Researcher: The target is an Fe-S metabolism associated domain-containing protein from Dysgonomonas.

Target sequence: MTLQEKQTEFIELFNSLESWTDRFQFLIDIGSGLDGLPEVMKCTLTQITSCNSRTFFYPSVFDGIVHIRGWSNSAIMSGLIAMLQMIFNGCQVDEIWEAKILNTIDFHLRTDLINNLTEQRKSGLLEMINRVIRL

Starting minibinder: MKEAKKEYEKIAKQYLEEIKKNPNVDFEKIKKKLEELKKELGVSKSLFLAVVLILKNALYEAKEMEELAKR

Predicted complex (target, then binder):
Amino acid sequence: MTLQEKQTEFIELFNSLESWTDRFQFLIDIGSGLDGLPEVMKCTLTQITSCNSRTFFYPSVFDGIVHIRGWSNSAIMSGLIAMLQMIFNGCQVDEIWEAKILNTIDFHLRTDLINNLTEQRKSGLLEMINRVIRL
Amino acid sequence: MKEAKKEYEKIAKQYLEEIKKNPNVDFEKIKKKLEELKKELGVSKSLFLAVVLILKNALYEAKEMEELAKR
Repeated sequence: MTLQEKQTEFIELFNSLESWTDRFQFLIDIGSGLDGLPEVMKCTLTQITSCNSRTFFYPSVFDGIVHIRGWSNSAIMSGLIAMLQMIFNGCQVDEIWEAKILNTIDFHLRTDLINNLTEQRKSGLLEMINRVIRL
Repeated sequence: MKEAKKEYEKIAKQYLEEIKKNPNVDFEKIKKKLEELKKELGVSKSLFLAVVLILKNALYEAKEMEELAKR
């Protein structure tokens, strides 16, 4: 699946949930299966500094393919990391560069996450998205 | 409710292990069975969708690993 197809799939699934209680529970559920970072990778370089939780986020590119790892002590932030993995992992990095130029990475707006997260979680999400689009 | 959620998660984990062993599964058949099980056990739509997305992502990852091994 392409980046845009994965983004659309997530938006449609997420928006099919009627309430924000259900939407946050969905994030908690997908975040519960998150593979963590090795302890050595929980460091200043991977830390998301704009949120209050202990959150570490490591997007990388291997052989032109995007790979995201992360860990958080927050259930909601873990869900946001898992969401980013499901949208971006396995994409060609060129797809991300094209989407940045065309301004088509907008799942956080189309799901209305931007307006329904605490200020710290919103800042953390935007910081994580920024790290992905700057690969 | 708790018993139903645990049973649903157990069956989902069985499908996850199956997908990891064989990425050539019929995912639509698995999704349909999970939807039927959701109705039978009365689990939430949010849990059903989370399980479906986790399994679909695992399927894509298994197929990606298979393609990478060919290179």

Modeller: Every structure and binding effect we discuss is predicted by computation, not measured.

Researcher: With the starting binder as the template, is the p.Ala50Ser mutant a tighter or a looser binder?

Modeller: Looser, by prediction. Ala50, on the binder's third helix, rests against target Phe26, and with serine the complex has no reliable pose. A hydroxyl may be awkward beside that ring in this setting. The template keeps alanine.

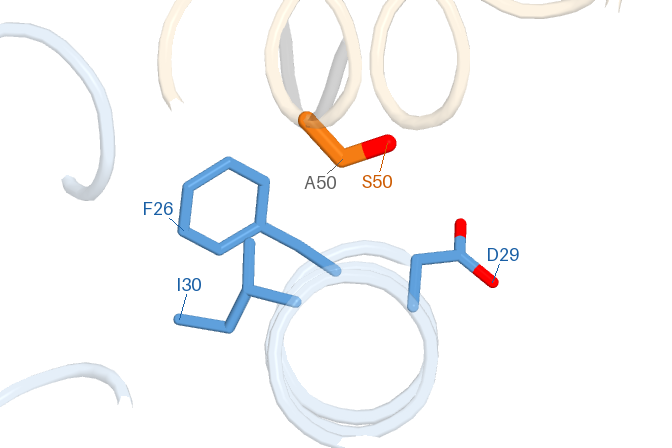
The p.Ala50Ser site, with the old side chain gray, the new one orange and target Phe26, Asp29 and Ile30 blue. Throughout, dashed lines are the polar contacts of just the one model drawn; only those that persist from model to model count as bonds in the text.

Researcher: Is p.Leu49Met harmful or helpful?

Modeller: Harmful to predicted binding, apparently. Leu49, in helix 3, lies against target Leu17 and Phe26, whereas the mutant cannot be placed with confidence. Branched leucine may fit this hydrophobic patch better than the longer, more flexible methionine, and it stays.

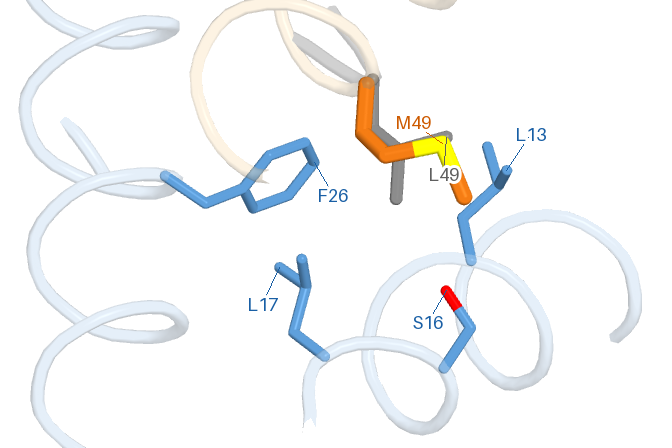
The p.Leu49Met change beside target Leu13, Ser16, Leu17 and Phe26.

Researcher: Should p.Leu55Asn be considered a downgrade from the template?

Modeller: No, a large predicted upgrade, and it becomes the template. Position 55 is in helix 3, but neither leucine nor the more polar asparagine keeps in touch with the target, so the contacts do not explain the gain.

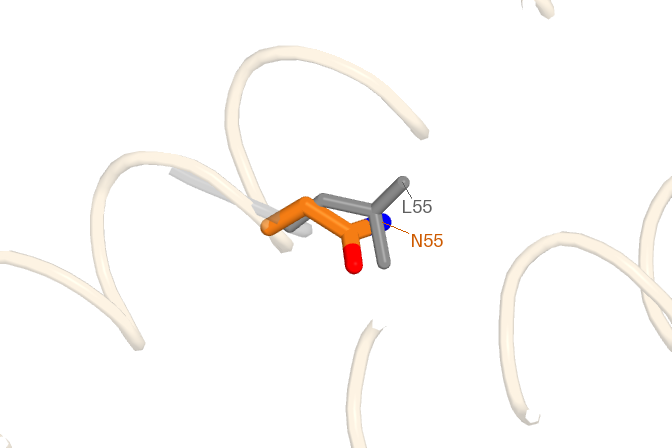
The p.Leu55Asn change, with no target residue near enough to draw.

Researcher: Up, down or flat: binding after p.Lys5Asp/p.Lys56Arg/p.Tyr60Glu?

Modeller: Far down in the prediction, so the template stands. Binder Lys5, in helix 1, forms a salt bridge with target Asp29. In helix 3, Lys56 pairs with target Glu9 and Tyr60 leans on target Met1. The mutant has no dependable pose. Adding acids near an acidic surface could cause repulsion, though no single change can be blamed.

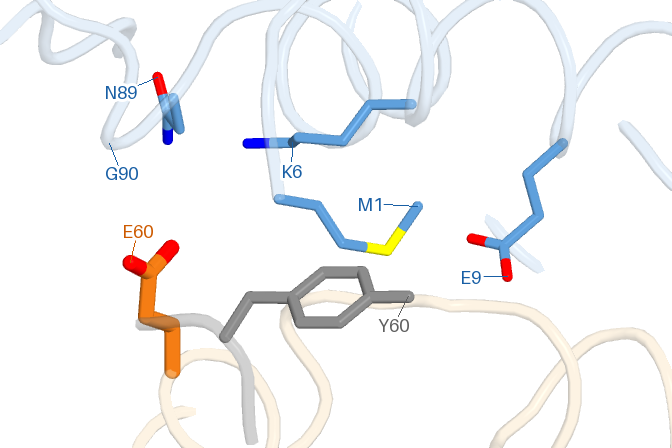
The p.Tyr60Glu change laid onto the template's pose, near target Met1, Lys6, Glu9 and Asn89.

Researcher: Tell me if p.Ile54Met compromises binding.

Modeller: Yes, modelled binding is compromised, and isoleucine stays. Both side chains reach from helix 3 to target Ile30, so the contacts alone do not account for the loss. Perhaps the stiffer isoleucine fits there more snugly.

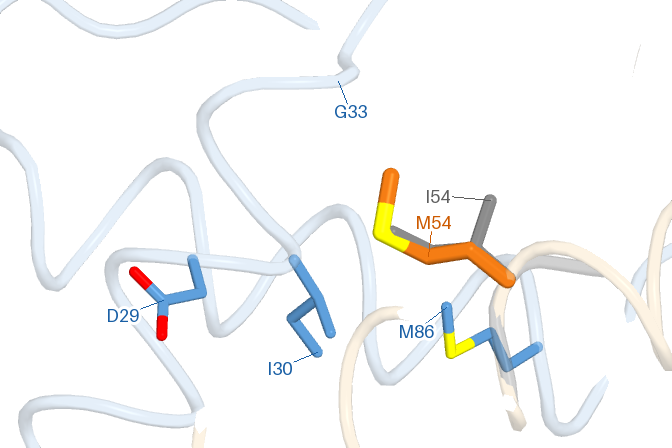
The p.Ile54Met change with target Asp29, Ile30, Gly33 and Met86.

Researcher: Does p.Ala50Ile/p.Leu53Glu/p.Asn57Arg bind more tightly or more loosely than the template?

Modeller: Much more loosely, as computed, and it is dropped. Along one face of helix 3, Ala50 meets target Phe26, Leu53 nestles among target Phe10, Leu13 and Met86, and Asn57 also touches Met86. No convincing arrangement emerges for the mutant. Burying a carboxylate among hydrophobic groups is probably costly, but the added bulk at 50 or 57 could matter too.

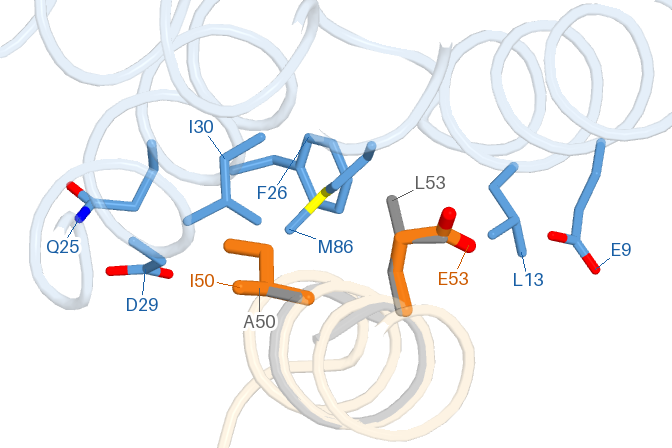
The p.Leu53Glu and p.Ala50Ile changes laid onto the template's pose, near target Leu13, Phe26, Ile30 and Met86.

Researcher: Does p.Ile54His/p.Glu61Asn/p.Arg71Asn help or harm?

Modeller: It apparently does great harm to predicted binding, so none of it is kept. The template's Ile54 sits against target Ile30, while its Glu61 and terminal Arg71 only graze target Asn89 and Asp63, respectively. The mutant's placement is uncertain. Polar histidine at a hydrophobic contact is a plausible cause, though it is not isolated here.

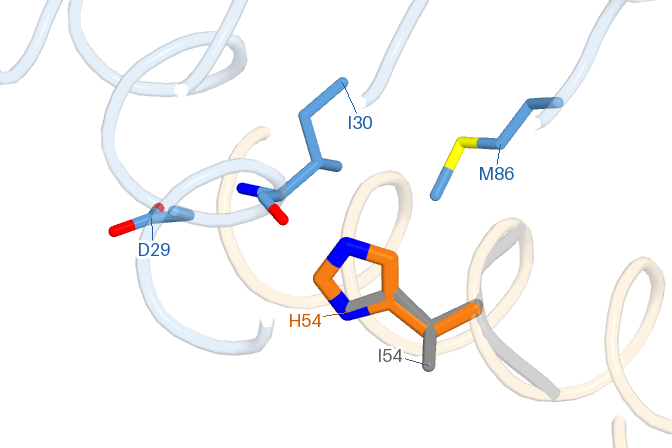
The p.Ile54His change laid onto the template's pose, beside target Asp29, Ile30 and Met86.

Researcher: Would you count p.Leu49Tyr/p.Asn57Met/p.Tyr60Gln as a downgrade?

Modeller: Yes, a large computed downgrade, leaving the template as it is. These helix 3 changes replace Leu49 against target Leu17 and Phe26, Asn57 against target Met86, and Tyr60 against target Met1. Tyrosine may be too bulky for the leucine's place, but there is no trustworthy pose, and the three effects cannot be separated.

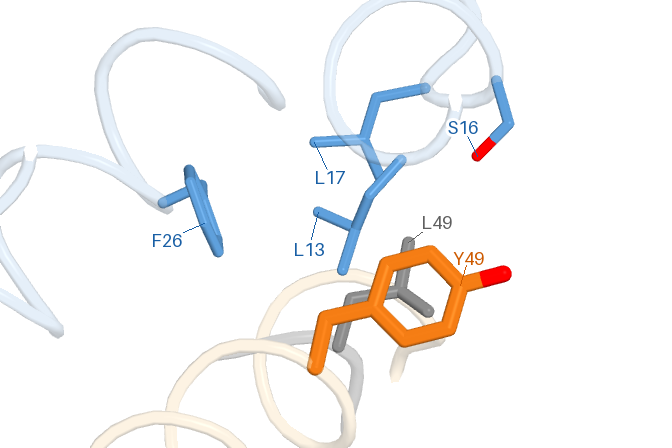
The p.Leu49Tyr change among target Leu13, Ser16, Leu17 and Phe26.

Researcher: Is binding up, down or flat after p.Lys45Arg/p.Ile54Met/p.Glu61Asp?

Modeller: Down, by prediction, and the template stays. Binder Lys45 hydrogen-bonds to the backbone of target Ser16 and lies along Ser16 and Leu17. Arginine keeps that bond and adds another to Ser16, but loses the packing. Binder Met54 reaches target Met86 as well as Ile30, and Asp61, like the glutamate, only brushes target Asn89. Since p.Ile54Met is unfavorable alone, it may contribute here.

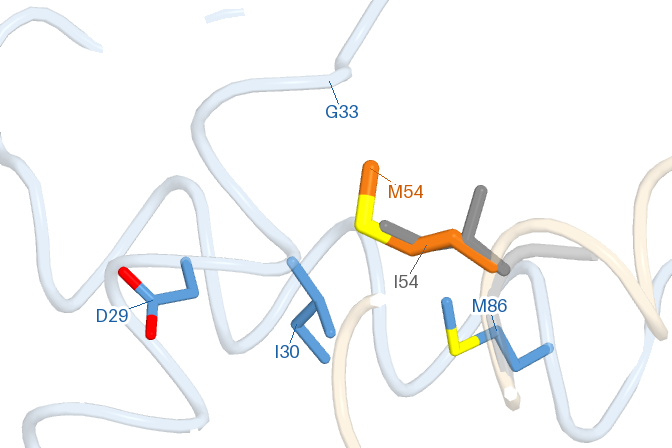
The p.Ile54Met change in this mutant, near target Asp29, Ile30, Gly33 and Met86.

Researcher: Does p.Ala50Leu/p.Glu64Gln/p.Leu68Ile compromise binding?

Modeller: Yes, predicted binding is badly compromised, and the mutant is set aside. Binder Ala50 sits against target Phe26. Farther along helix 3, Glu64 skims target Ile65 and Gly90, and Leu68 just reaches target Asp63. The mutant finds no reliable pose. Crowding by leucine at 50 seems likely, although the other changes may contribute.

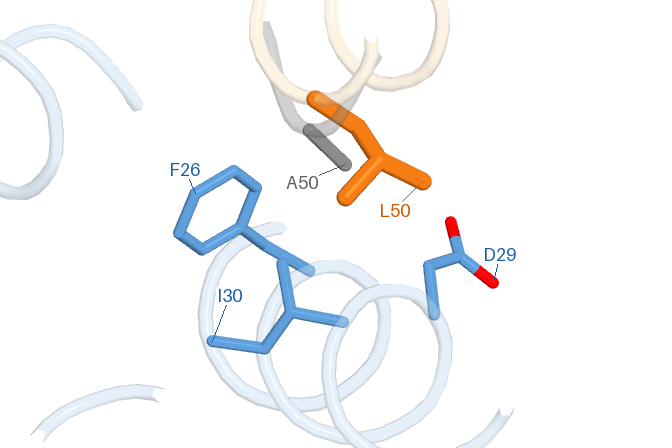
The p.Ala50Leu change beside target Phe26, Asp29 and Ile30.

Researcher: Relative to the template, is p.Glu64Phe/p.Glu67Arg/p.Arg71Gln tighter or looser?

Modeller: Tighter, as modelled, and it becomes the template. In the old template, these positions at the binder's C-terminal end hardly engage the target. Now Phe64 lies against target Phe62 and His67, Arg67 forms a salt bridge with target Asp63, and Gln71 also meets Phe62. Aromatic packing and charge pairing seem to extend the interface, though no change is isolated. Elsewhere, binder Leu49 gains target Leu13 and binder Leu53 gains target Phe26, while the bridge from Lys5 to target Asp29 is among the losses.

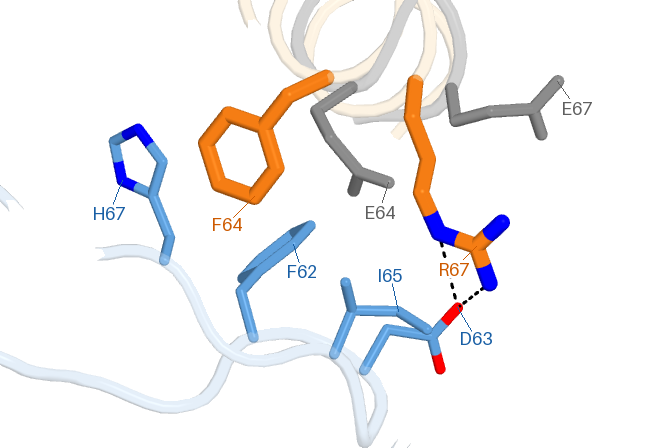
The p.Glu64Phe and p.Glu67Arg changes, with the old binder laid onto the new pose, near target Phe62, Asp63, Ile65 and His67.

Researcher: Is p.Leu16Lys harmful or helpful?

Modeller: Neither, apparently; predicted binding is about the same, and the template keeps leucine. Binder Leu16, in helix 1, has no lasting contact with the target. Lysine pairs with target Asp35 and hydrogen-bonds to the backbone of target Gly33. The cost of shedding water and fixing a flexible side chain may cancel those gains.

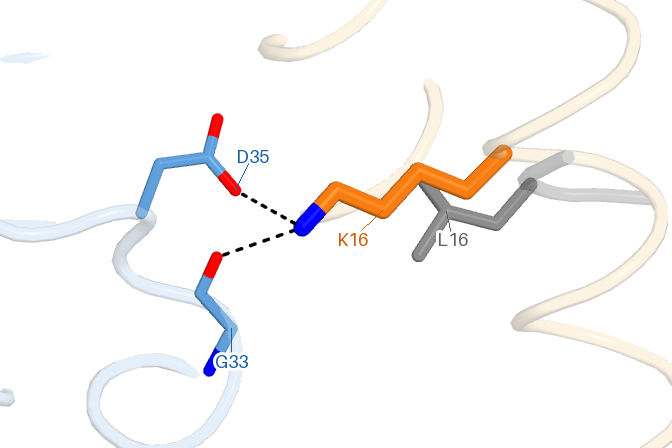
The p.Leu16Lys change with target Gly33 and Asp35.

Researcher: Should we regard p.Ala50Asn as a downgrade?

Modeller: Yes, a large one by prediction, so alanine remains. In this template, Ala50 fits against target Phe26 and Asp29, whereas the mutant has no settled placement. The larger, polar amide is probably hard to accommodate where the helices come so close.

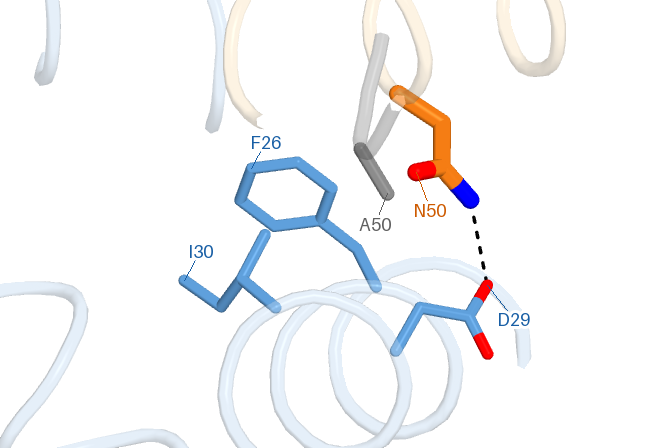
The p.Ala50Asn change near target Phe26, Asp29 and Ile30.

Researcher: Up, down or flat: binding after p.Ser46Arg/p.Ala50Ser/p.Leu68Lys?

Modeller: Up, as computed, and this is the new template. Where binder Ser46 touches only target Leu17, Arg46 stretches along target Asp22, Gln25 and Phe26 and forms salt bridges with Asp22 and Asp29. Binder Ser50 keeps alanine's contacts, and Lys68, like the leucine, meets target Phe62. Arginine's reach to two acids is a plausible source of the gain, but it is not isolated. Serine at 50, unfavorable alone in the starting binder, may simply be tolerated here.

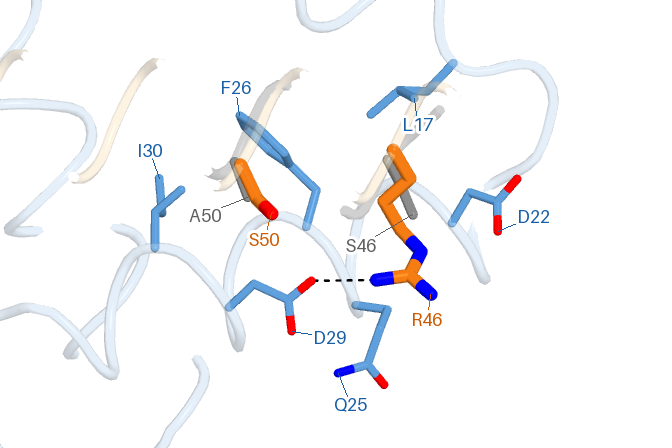
The p.Ser46Arg and p.Ala50Ser changes near target Leu17, Asp22, Gln25, Phe26 and Asp29.

Researcher: Tell me whether p.Leu53Arg compromises binding.

Modeller: No, predicted binding is intact and about level, so leucine stays. Binder Leu53 touches target Phe10, Phe26, Ile30 and Met86. Arginine loses the two rings but keeps Ile30 and Met86 and forms a salt bridge with target Glu9. Its hydrocarbon stem and paired charge may together make up for the lost packing.

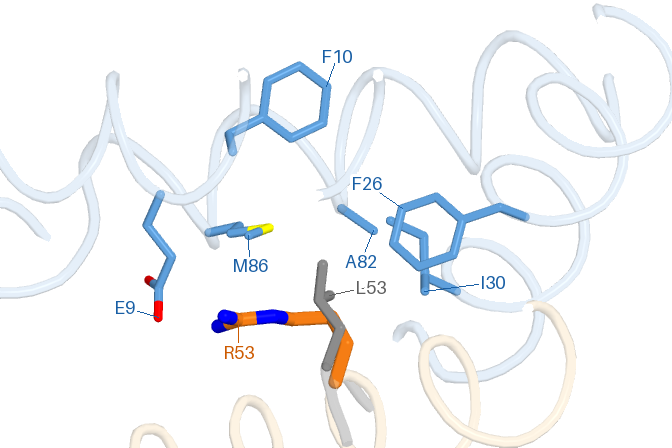
The p.Leu53Arg change among target Glu9, Phe10, Phe26, Ile30 and Met86.

Researcher: Is p.Arg46Tyr/p.Leu49Phe/p.Lys68Phe a tighter or a looser binder than the template?

Modeller: Far looser in the prediction, and it is discarded. Aromatic rings replace binder Arg46, which bridges target Asp22 and Asp29; Leu49, which fits among target Leu13, Leu17 and Phe26; and Lys68, beside target Phe62. No credible pose results. Lost charge pairing and crowding at 49 are both possible causes.

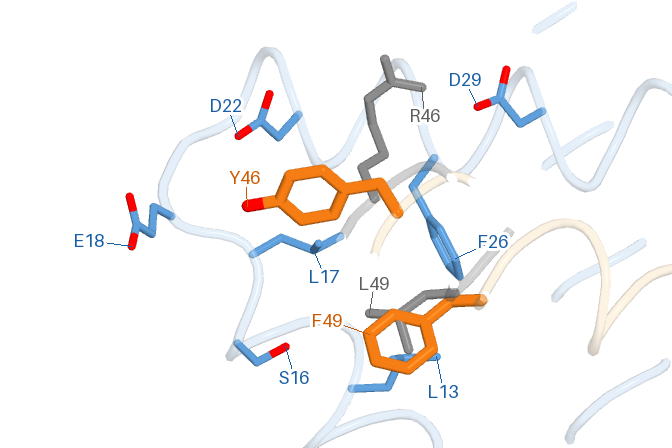
The p.Arg46Tyr and p.Leu49Phe changes near target Leu13, Leu17, Asp22, Phe26 and Asp29.

Researcher: Does p.Leu53Val help or harm?

Modeller: It apparently helps modelled binding, and valine is kept. It gives up leucine's contact with target Phe10 but retains Phe26, Ile30 and Met86. No new contact explains the gain, though a shorter hydrophobic side chain might let helix 3 settle more comfortably.

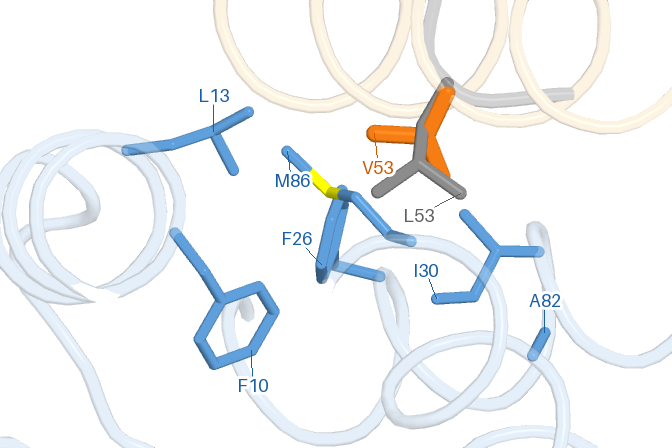
The p.Leu53Val change among target Phe10, Phe26, Ile30 and Met86.

Researcher: Which design is best overall?

Modeller: That last mutant, which has a confident modelled interface and is predicted to bind far better than the starting binder. It carries p.Ser46Arg/p.Ala50Ser/p.Leu53Val/p.Leu55Asn/p.Glu64Phe/p.Glu67Arg/p.Leu68Lys/p.Arg71Gln.

Final sequence: MKEAKKEYEKIAKQYLEEIKKNPNVDFEKIKKKLEELKKELGVSKRLFLSVVVINKNALYEAKFMERKAKQ

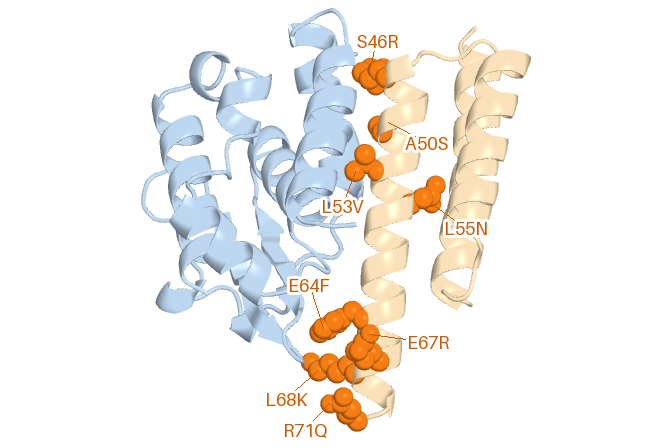
The whole final complex, with the target pale blue, the binder pale orange and the side chains that differ from the start as orange spheres.

Researcher: What does this target want from a binder?

Modeller: The predictions favor a helix that lays compact hydrophobic side chains, here Leu49, Val53 and Ile54, on the patch formed by target Leu13, Leu17, Phe26, Ile30 and Met86. Binder position 50 does best small, with alanine or, in some surroundings, serine.

Around that patch, they favor positive charges facing the target's acids: binder Arg46 with Asp22 and Asp29, Lys56 with Glu9, and Arg67 with Asp63. Binder Lys45, Asn57 and Tyr60 supply hydrogen bonds to the target's backbone, and aromatic Phe64 covers target Phe62 and His67, although none of these residues is assessed alone. Asparagine is strongly preferred to leucine at binder position 55, for reasons the contacts leave open.

The predictions argue against bulk at 50, methionine at 49 or 54, and combinations that put a ring at 49 or 54 or an acid at 5, 53 or 60. An extra salt bridge, as from binder Lys16, does not necessarily improve predicted binding.